Side-chain replacements in a nanobody against Gp63

The surface of Gp63 covered by this nanobody was largely helical. It presented aromatic and aliphatic side chains alongside an arginine and a histidine, with neighboring strands and loops completing the site.

The target sequence was: MKQELSKTTTTSNKIIIPLPLTDLNTYINKERGHRQAAAKVKKQMTYICACYVKRAMSHGVTFSTPCRIKFTWIIPNKKKDPDNIAFAKKFIFDGMMEAGFLENDNLNYIEGFSDYFIVDKDEESRVIVEVEYD

The starting nanobody sequence was: EVQLVESGGGLVQPGGSLTLSCAASGFTFSLALMAWYRQAPGKKRELVAFITDGGEKIYMDSVKGRFTISRDNAKNSVYLQMNSLRAEDTAVYYCAAQPTPLSPFSWGQGTLVTVSS

Predicted complex (target, then binder):
Amino acid sequence: MKQELSKTTTTSNKIIIPLPLTDLNTYINKERGHRQAAAKVKKQMTYICACYVKRAMSHGVTFSTPCRIKFTWIIPNKKKDPDNIAFAKKFIFDGMMEAGFLENDNLNYIEGFSDYFIVDKDEESRVIVEVEYD
Amino acid sequence: EVQLVESGGGLVQPGGSLTLSCAASGFTFSLALMAWYRQAPGKKRELVAFITDGGEKIYMDSVKGRFTISRDNAKNSVYLQMNSLRAEDTAVYYCAAQPTPLSPFSWGQGTLVTVSS
Repeated sequence: MKQELSKTTTTSNKIIIPLPLTDLNTYINKERGHRQAAAKVKKQMTYICACYVKRAMSHGVTFSTPCRIKFTWIIPNKKKDPDNIAFAKKFIFDGMMEAGFLENDNLNYIEGFSDYFIVDKDEESRVIVEVEYD
Repeated sequence: EVQLVESGGGLVQPGGSLTLSCAASGFTFSLALMAWYRQAPGKKRELVAFITDGGEKIYMDSVKGRFTISRDNAKNSVYLQMNSLRAEDTAVYYCAAQPTPLSPFSWGQGTLVTVSS
């Protein structure tokens, strides 16, 4: 039926999520206006992330825990500050839990994370999520 | 050379229906994740639905029960059947493809859907 790449396993154990996701400044503005508006944003962003995590899972991506996670943010310019951009990892962790990819995101499971930023106006914006090794 | 060409957009009354189509080339279609996104004026582009190479379908809550994504691997095409359309569905709709889980997404030029009486 299908010549599945899943038989040969996609070996890099990466999850790729398209951007944009809600940044910190936008989320804070929603929260200050109405708490219900921020809850809607959180639910929507979590679901989007869970969808892409589920695709990665169906192709054999898994992270052995406890682990450290590297986030590589591919962004179009330098207009947003790193902490504003990287806030969206909140939705990525919540999405991983909703998808069943991670049991929990506490310190028993996630020992640390790192964020790296690459400015590339010619590439589609995205975040690459992978296990960081020593 | 990924190419994605959307069609089927137009003006429709609330409660009406449209079918969007996307013809794909430049990658192995049967192995790709295919998706529909939309962007309303002044808003960020948002996921509508996707369909995996294995046929699993995912929908945003705002469209669940009203929209249906499907694919035809023989025609290298993905479709979005939109029923019970509402004014808030007005947007430019983009076909998107991720040829492998490690690939960035590729995007079409979009097709406009306007829901207005």

Each variant was made from the best design so far and compared with it. All structures and binding effects came from computation rather than measurement.

The I58V/Q98R variant was predicted to be a far worse binder than the starting design. Binder I58, in CDR2, had rested against target Y47 and C51, while Q98, in CDR3, had hydrogen-bonded to target R55. The variant had no reliable pose. Placing one arginine beside another may have caused repulsion, although the shorter valine could also have contributed.

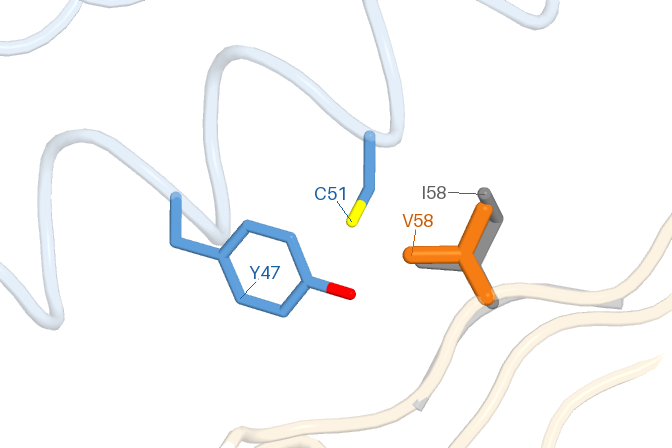
I58V near target Y47 and C51, with the variant laid onto the earlier pose (old side chain gray, new one orange, target residues blue). Only one of the repeated predictions is pictured each time, with dashes for its possible hydrogen bonds; a bond that most other predictions lack is treated as absent in the text.

In the model, Y59I/Q98E seemed unfavorable to binding. Binder Y59 had made no lasting target contact, whereas Q98 had engaged target R55. Glutamate might appear a natural partner for arginine, but it lacks glutamine's hydrogen-bond donor. Without a dependable pose, the cause remained open.

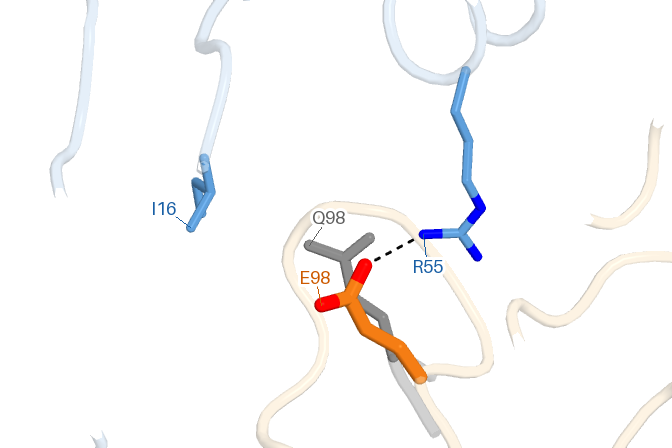
Q98E with target I16 and R55.

Here T100Y sharply lowered predicted binding. Binder T100 had formed a backbone hydrogen bond with target R55, and the variant could not be placed with confidence. The large ring may have disturbed the shape of CDR3.

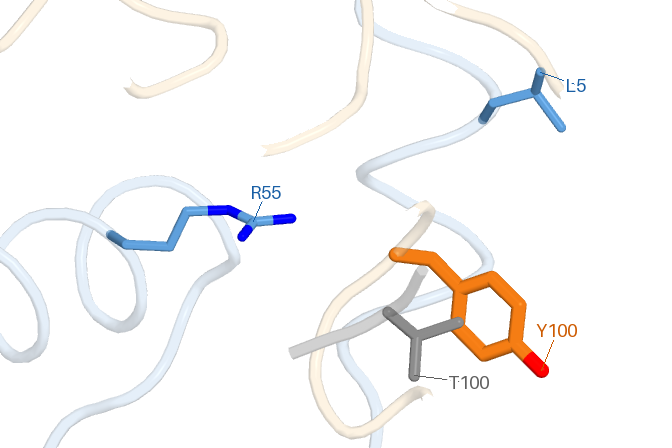
T100Y with target L5 and R55.

With L31I in place, the binder was expected to roughly match the starting design. Binder L31, in CDR1, had only grazed target R55. Isoleucine gained a backbone hydrogen bond to that arginine while binder T100 lost its own, suggesting an even trade. The replacement was not kept.

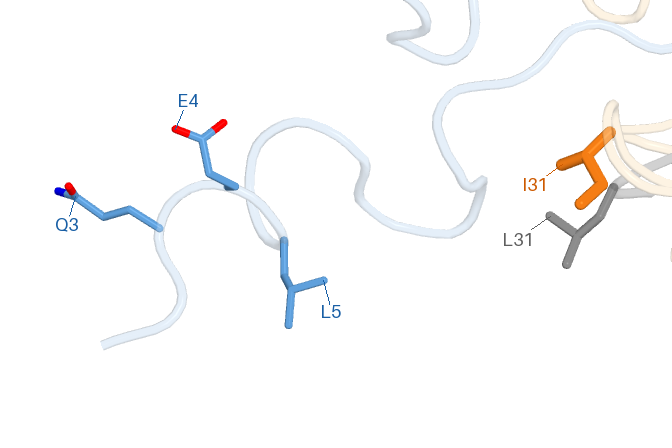
L31I with target Q3, E4 and L5.

P101D pushed computed binding steeply downward. Binder P101 had lain against target R55 and H59, and no trustworthy pose emerged with aspartate. Proline both supplies a nonpolar surface and restrains the backbone, and either may have mattered in this version of CDR3.

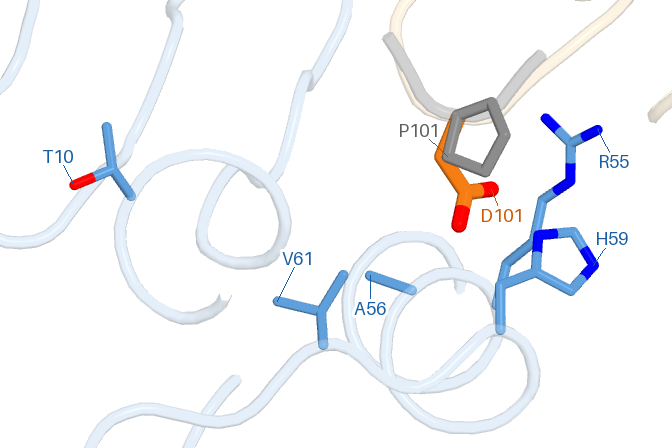
P101D with target T10, R55, A56, H59 and V61.

The A32D/Q98V variant looked like a much weaker binder in the prediction. Binder A32 had brushed target R55, to which Q98 had hydrogen-bonded. A valine side chain cannot form such bonds, and aspartate is costly to bury, but the uncertain pose left both explanations untested.

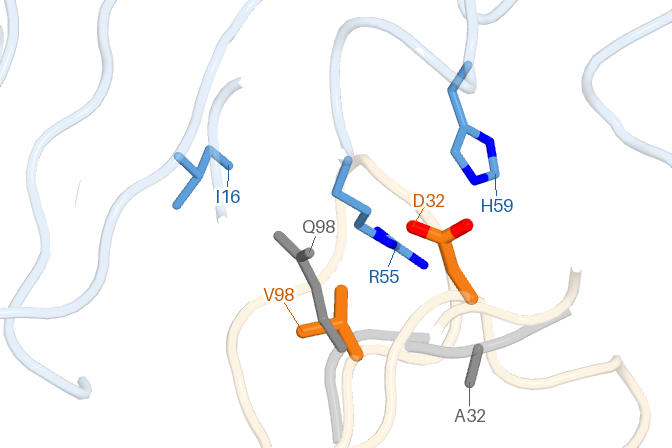
A32D/Q98V laid onto the earlier pose, with target I16, R55 and H59.

L33D/D53Q seemed strongly unfavorable to modelled binding. Binder L33 had leaned on target R55, and D53 had just reached target H59. The new contacts could not be assigned reliably. Arginine has a hydrocarbon stem as well as a charged tip, so losing its nonpolar neighbor may have been part of the cost.

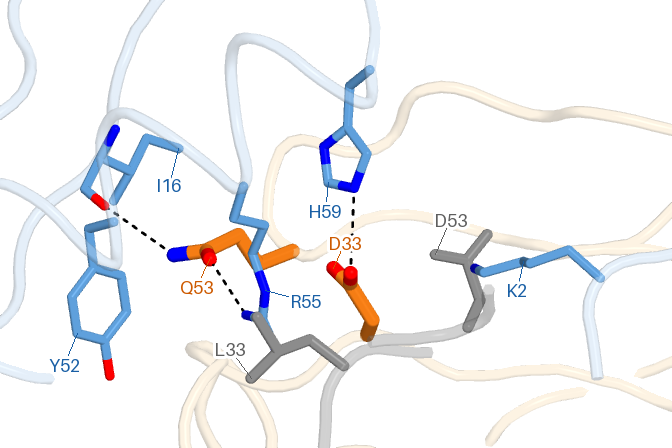
L33D/D53Q with target Y52, R55 and H59.

Here F105L greatly raised predicted binding. The binder's phenylalanine, in CDR3, had contacted target P18 and Y52, whereas leucine kept only P18. Binder F50, L102 and P104 gained packing against target I48, I16 and E124, respectively. Meanwhile, binder R45 lost its salt bridge to target E124, L47 its contact with target I48, and T100 its backbone hydrogen bond to target R55. The smaller side chain probably let the surrounding surfaces settle together. This variant became the best design so far.

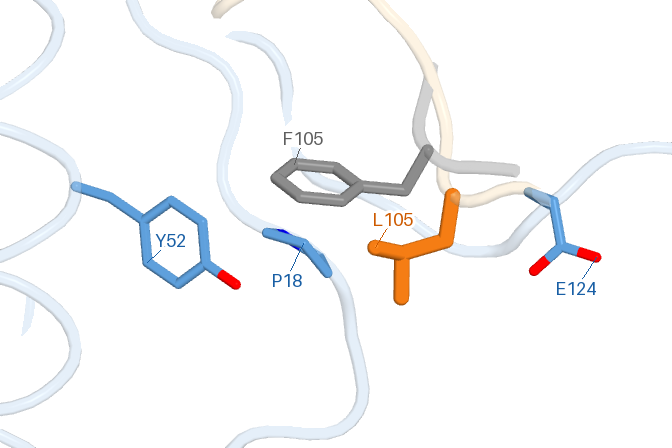
F105L with target P18, Y52 and E124.

With E56T/I58L in place, the binder was predicted to outperform the best design so far. Binder E56 had made a hydrogen bond to target Y47, packing contact with C51 and a salt bridge to K54, whereas threonine merely skimmed Y47 and C51. At binder position 58, leucine retained target Y47 and I48 but released C51. Elsewhere, binder D53 gained a hydrogen bond to target H59. CDR2 may have seated more comfortably, but the contacts did not clearly explain the gain. Both replacements were carried forward.

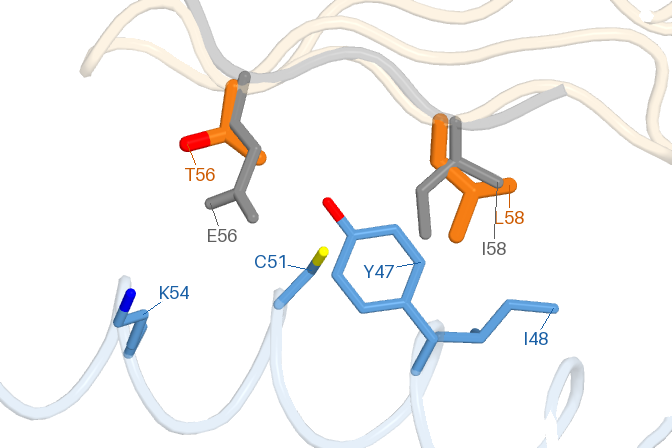
E56T/I58L with target Y47, I48, C51 and K54.

L33F pushed modelled binding downward. The binder's leucine had fitted against target Y52 and R55, and phenylalanine reached C51 as well. Although new hydrogen bonds appeared elsewhere, binder F50 lost target Y52, and binder D53 lost its salt bridge to target R55 and hydrogen bond to H59. Binder K44 also approached the like charge of target K80. The larger ring apparently made room for itself at its neighbors' expense.

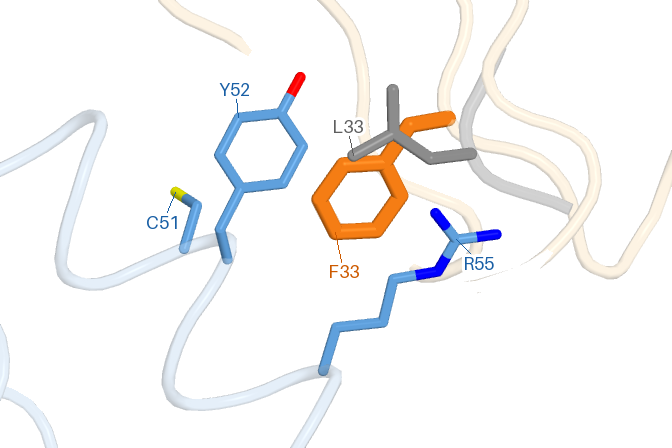
L33F with target C51, Y52 and R55.

The F50T/P101N variant was computed to be a worse binder than the best design so far. Binder F50 had spanned target I48, C51 and Y52, but threonine scarcely reached C51. Asparagine preserved the proline's contacts with target R55 and H59, while binder L102 lost target I16. Removal of the aromatic ring was a plausible cause, though the two effects were not separated.

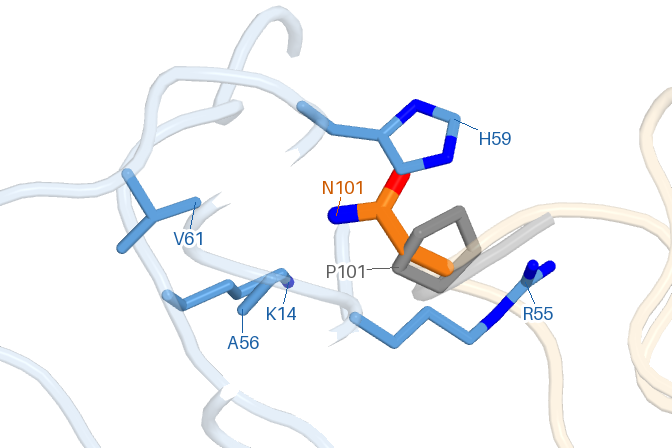
P101N with target K14, R55, A56, H59 and V61.

A32G seemed inconsequential for predicted binding and was not retained. The binder's alanine and the glycine that replaced it both made only glancing contact with target R55, so the methyl group probably contributed little.

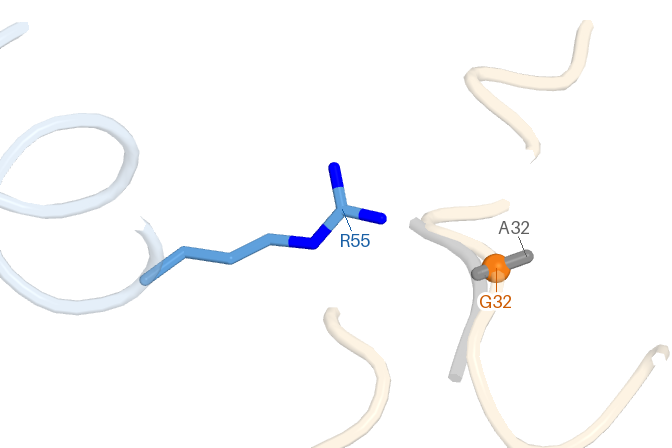
A32G with target R55.

Here L58A kept computed binding about steady. Alanine still met target Y47 but no longer reached I48, and binder K57 gained a backbone hydrogen bond to target Y47. That bond may have offset the lost packing. The best design so far kept its leucine.

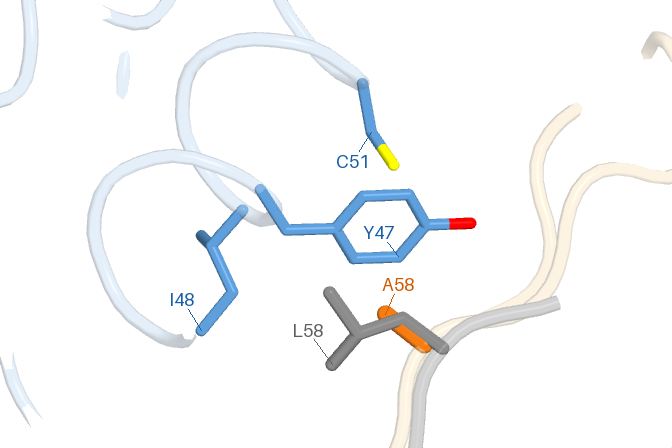
L58A with target Y47, I48 and C51.

With T56M/P101D in place, the binder roughly matched the best design so far in the model. Methionine lay against target C51 and K54, where threonine had offered little contact. Aspartate replaced the proline's packing on target R55 with a salt bridge, and both touched and hydrogen-bonded to target H59. P101D alone had fared badly in the starting design, so either methionine compensated or the intervening replacements made aspartate acceptable. The pair was not adopted.

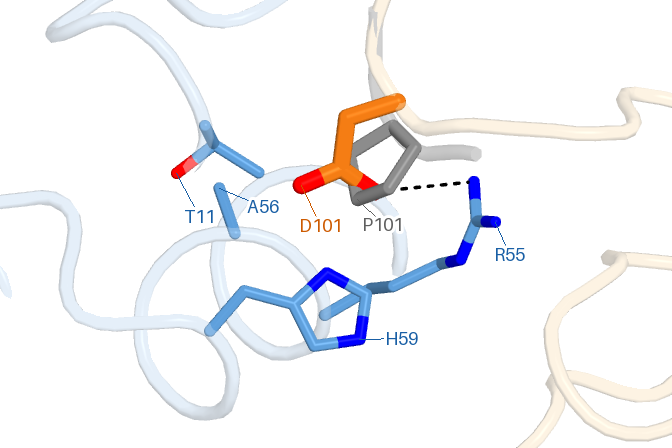
P101D with target T11, R55, A56 and H59.

Q98E/L102S pushed predicted binding far downward. Glutamate kept the backbone hydrogen bond to target R55, exchanged the glutamine's other hydrogen bond for a salt bridge, and contacted target Y52. Binder L102 had packed against target K14 and I16, whereas serine only brushed S12 and I16. Lost hydrophobic contact, the cost of burying a charge, or both may have outweighed the salt bridge.

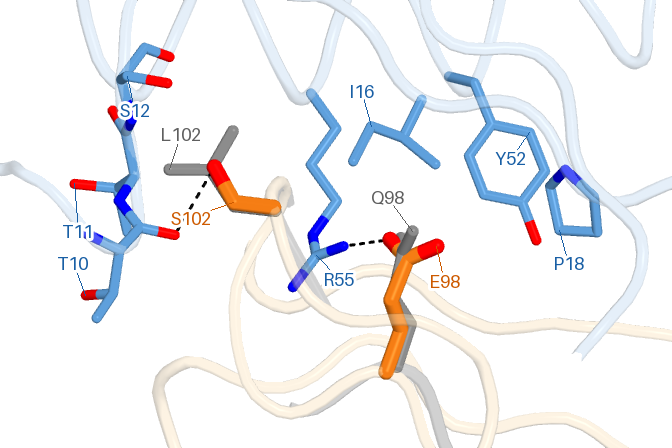
Q98E/L102S with target S12, I16, Y52 and R55.

The L31H/L105S variant looked like a far worse binder in the calculation. Histidine lost the backbone hydrogen bond from binder position 31 to target R55 and only skirted E4 and R55. Serine gave up the leucine's hold on target P18 without finding another steady contact, and the nanobody took a different pose. Position 105 may have needed a nonpolar side chain, although histidine could have shared responsibility.

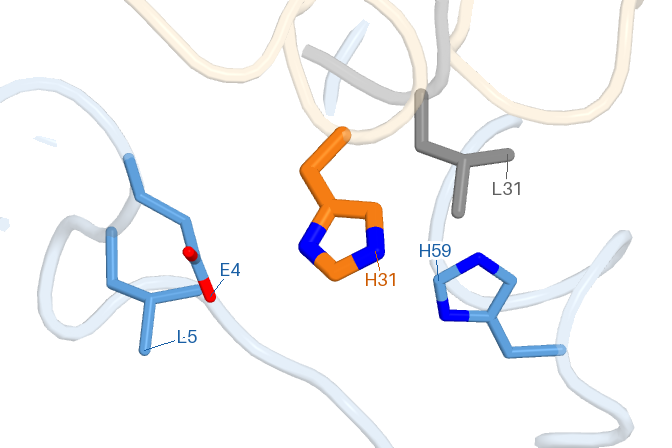
L31H with target E4, L5 and H59.

The best design overall carried E56T/I58L/F105L. It had a confidently modelled interface and was predicted to bind far better than the start.

Its sequence was: EVQLVESGGGLVQPGGSLTLSCAASGFTFSLALMAWYRQAPGKKRELVAFITDGGTKLYMDSVKGRFTISRDNAKNSVYLQMNSLRAEDTAVYYCAAQPTPLSPLSWGQGTLVTVSS

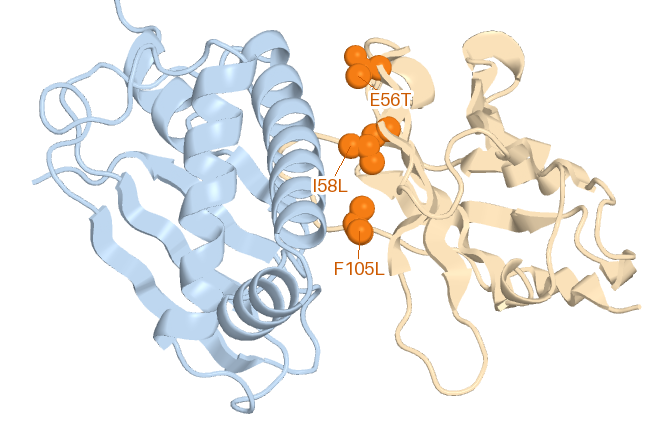
The final complex, with the target pale blue, the binder pale orange and the side chains of E56T/I58L/F105L as orange spheres.

The predictions favored a binder that surrounded target R55 with both polar and nonpolar partners: hydrogen bonds from L31 (through the backbone) and Q98, a salt bridge from D53, and packing from L33 and P101. Hydrophobic binder residues L47, F50 and L58 covered the target's helical patch of Y47, I48, C51 and Y52. Binder L102 and L105 met target I16 and P18, and binder P104 and W107 met target E124. The clearest gain came from leucine in place of phenylalanine at binder position 105, while positions 32 and 58 tolerated smaller side chains.

The predictions disfavored aromatic bulk at binder positions 33 and 100, and accepted aspartate at 101 only alongside other changes. Every variant that replaced binder Q98, or put a small polar residue at 33, 50, 102 or 105, also fell behind, though each carried a second replacement. Overall, they favored closely fitting nonpolar side chains around an undisturbed set of polar contacts to target R55.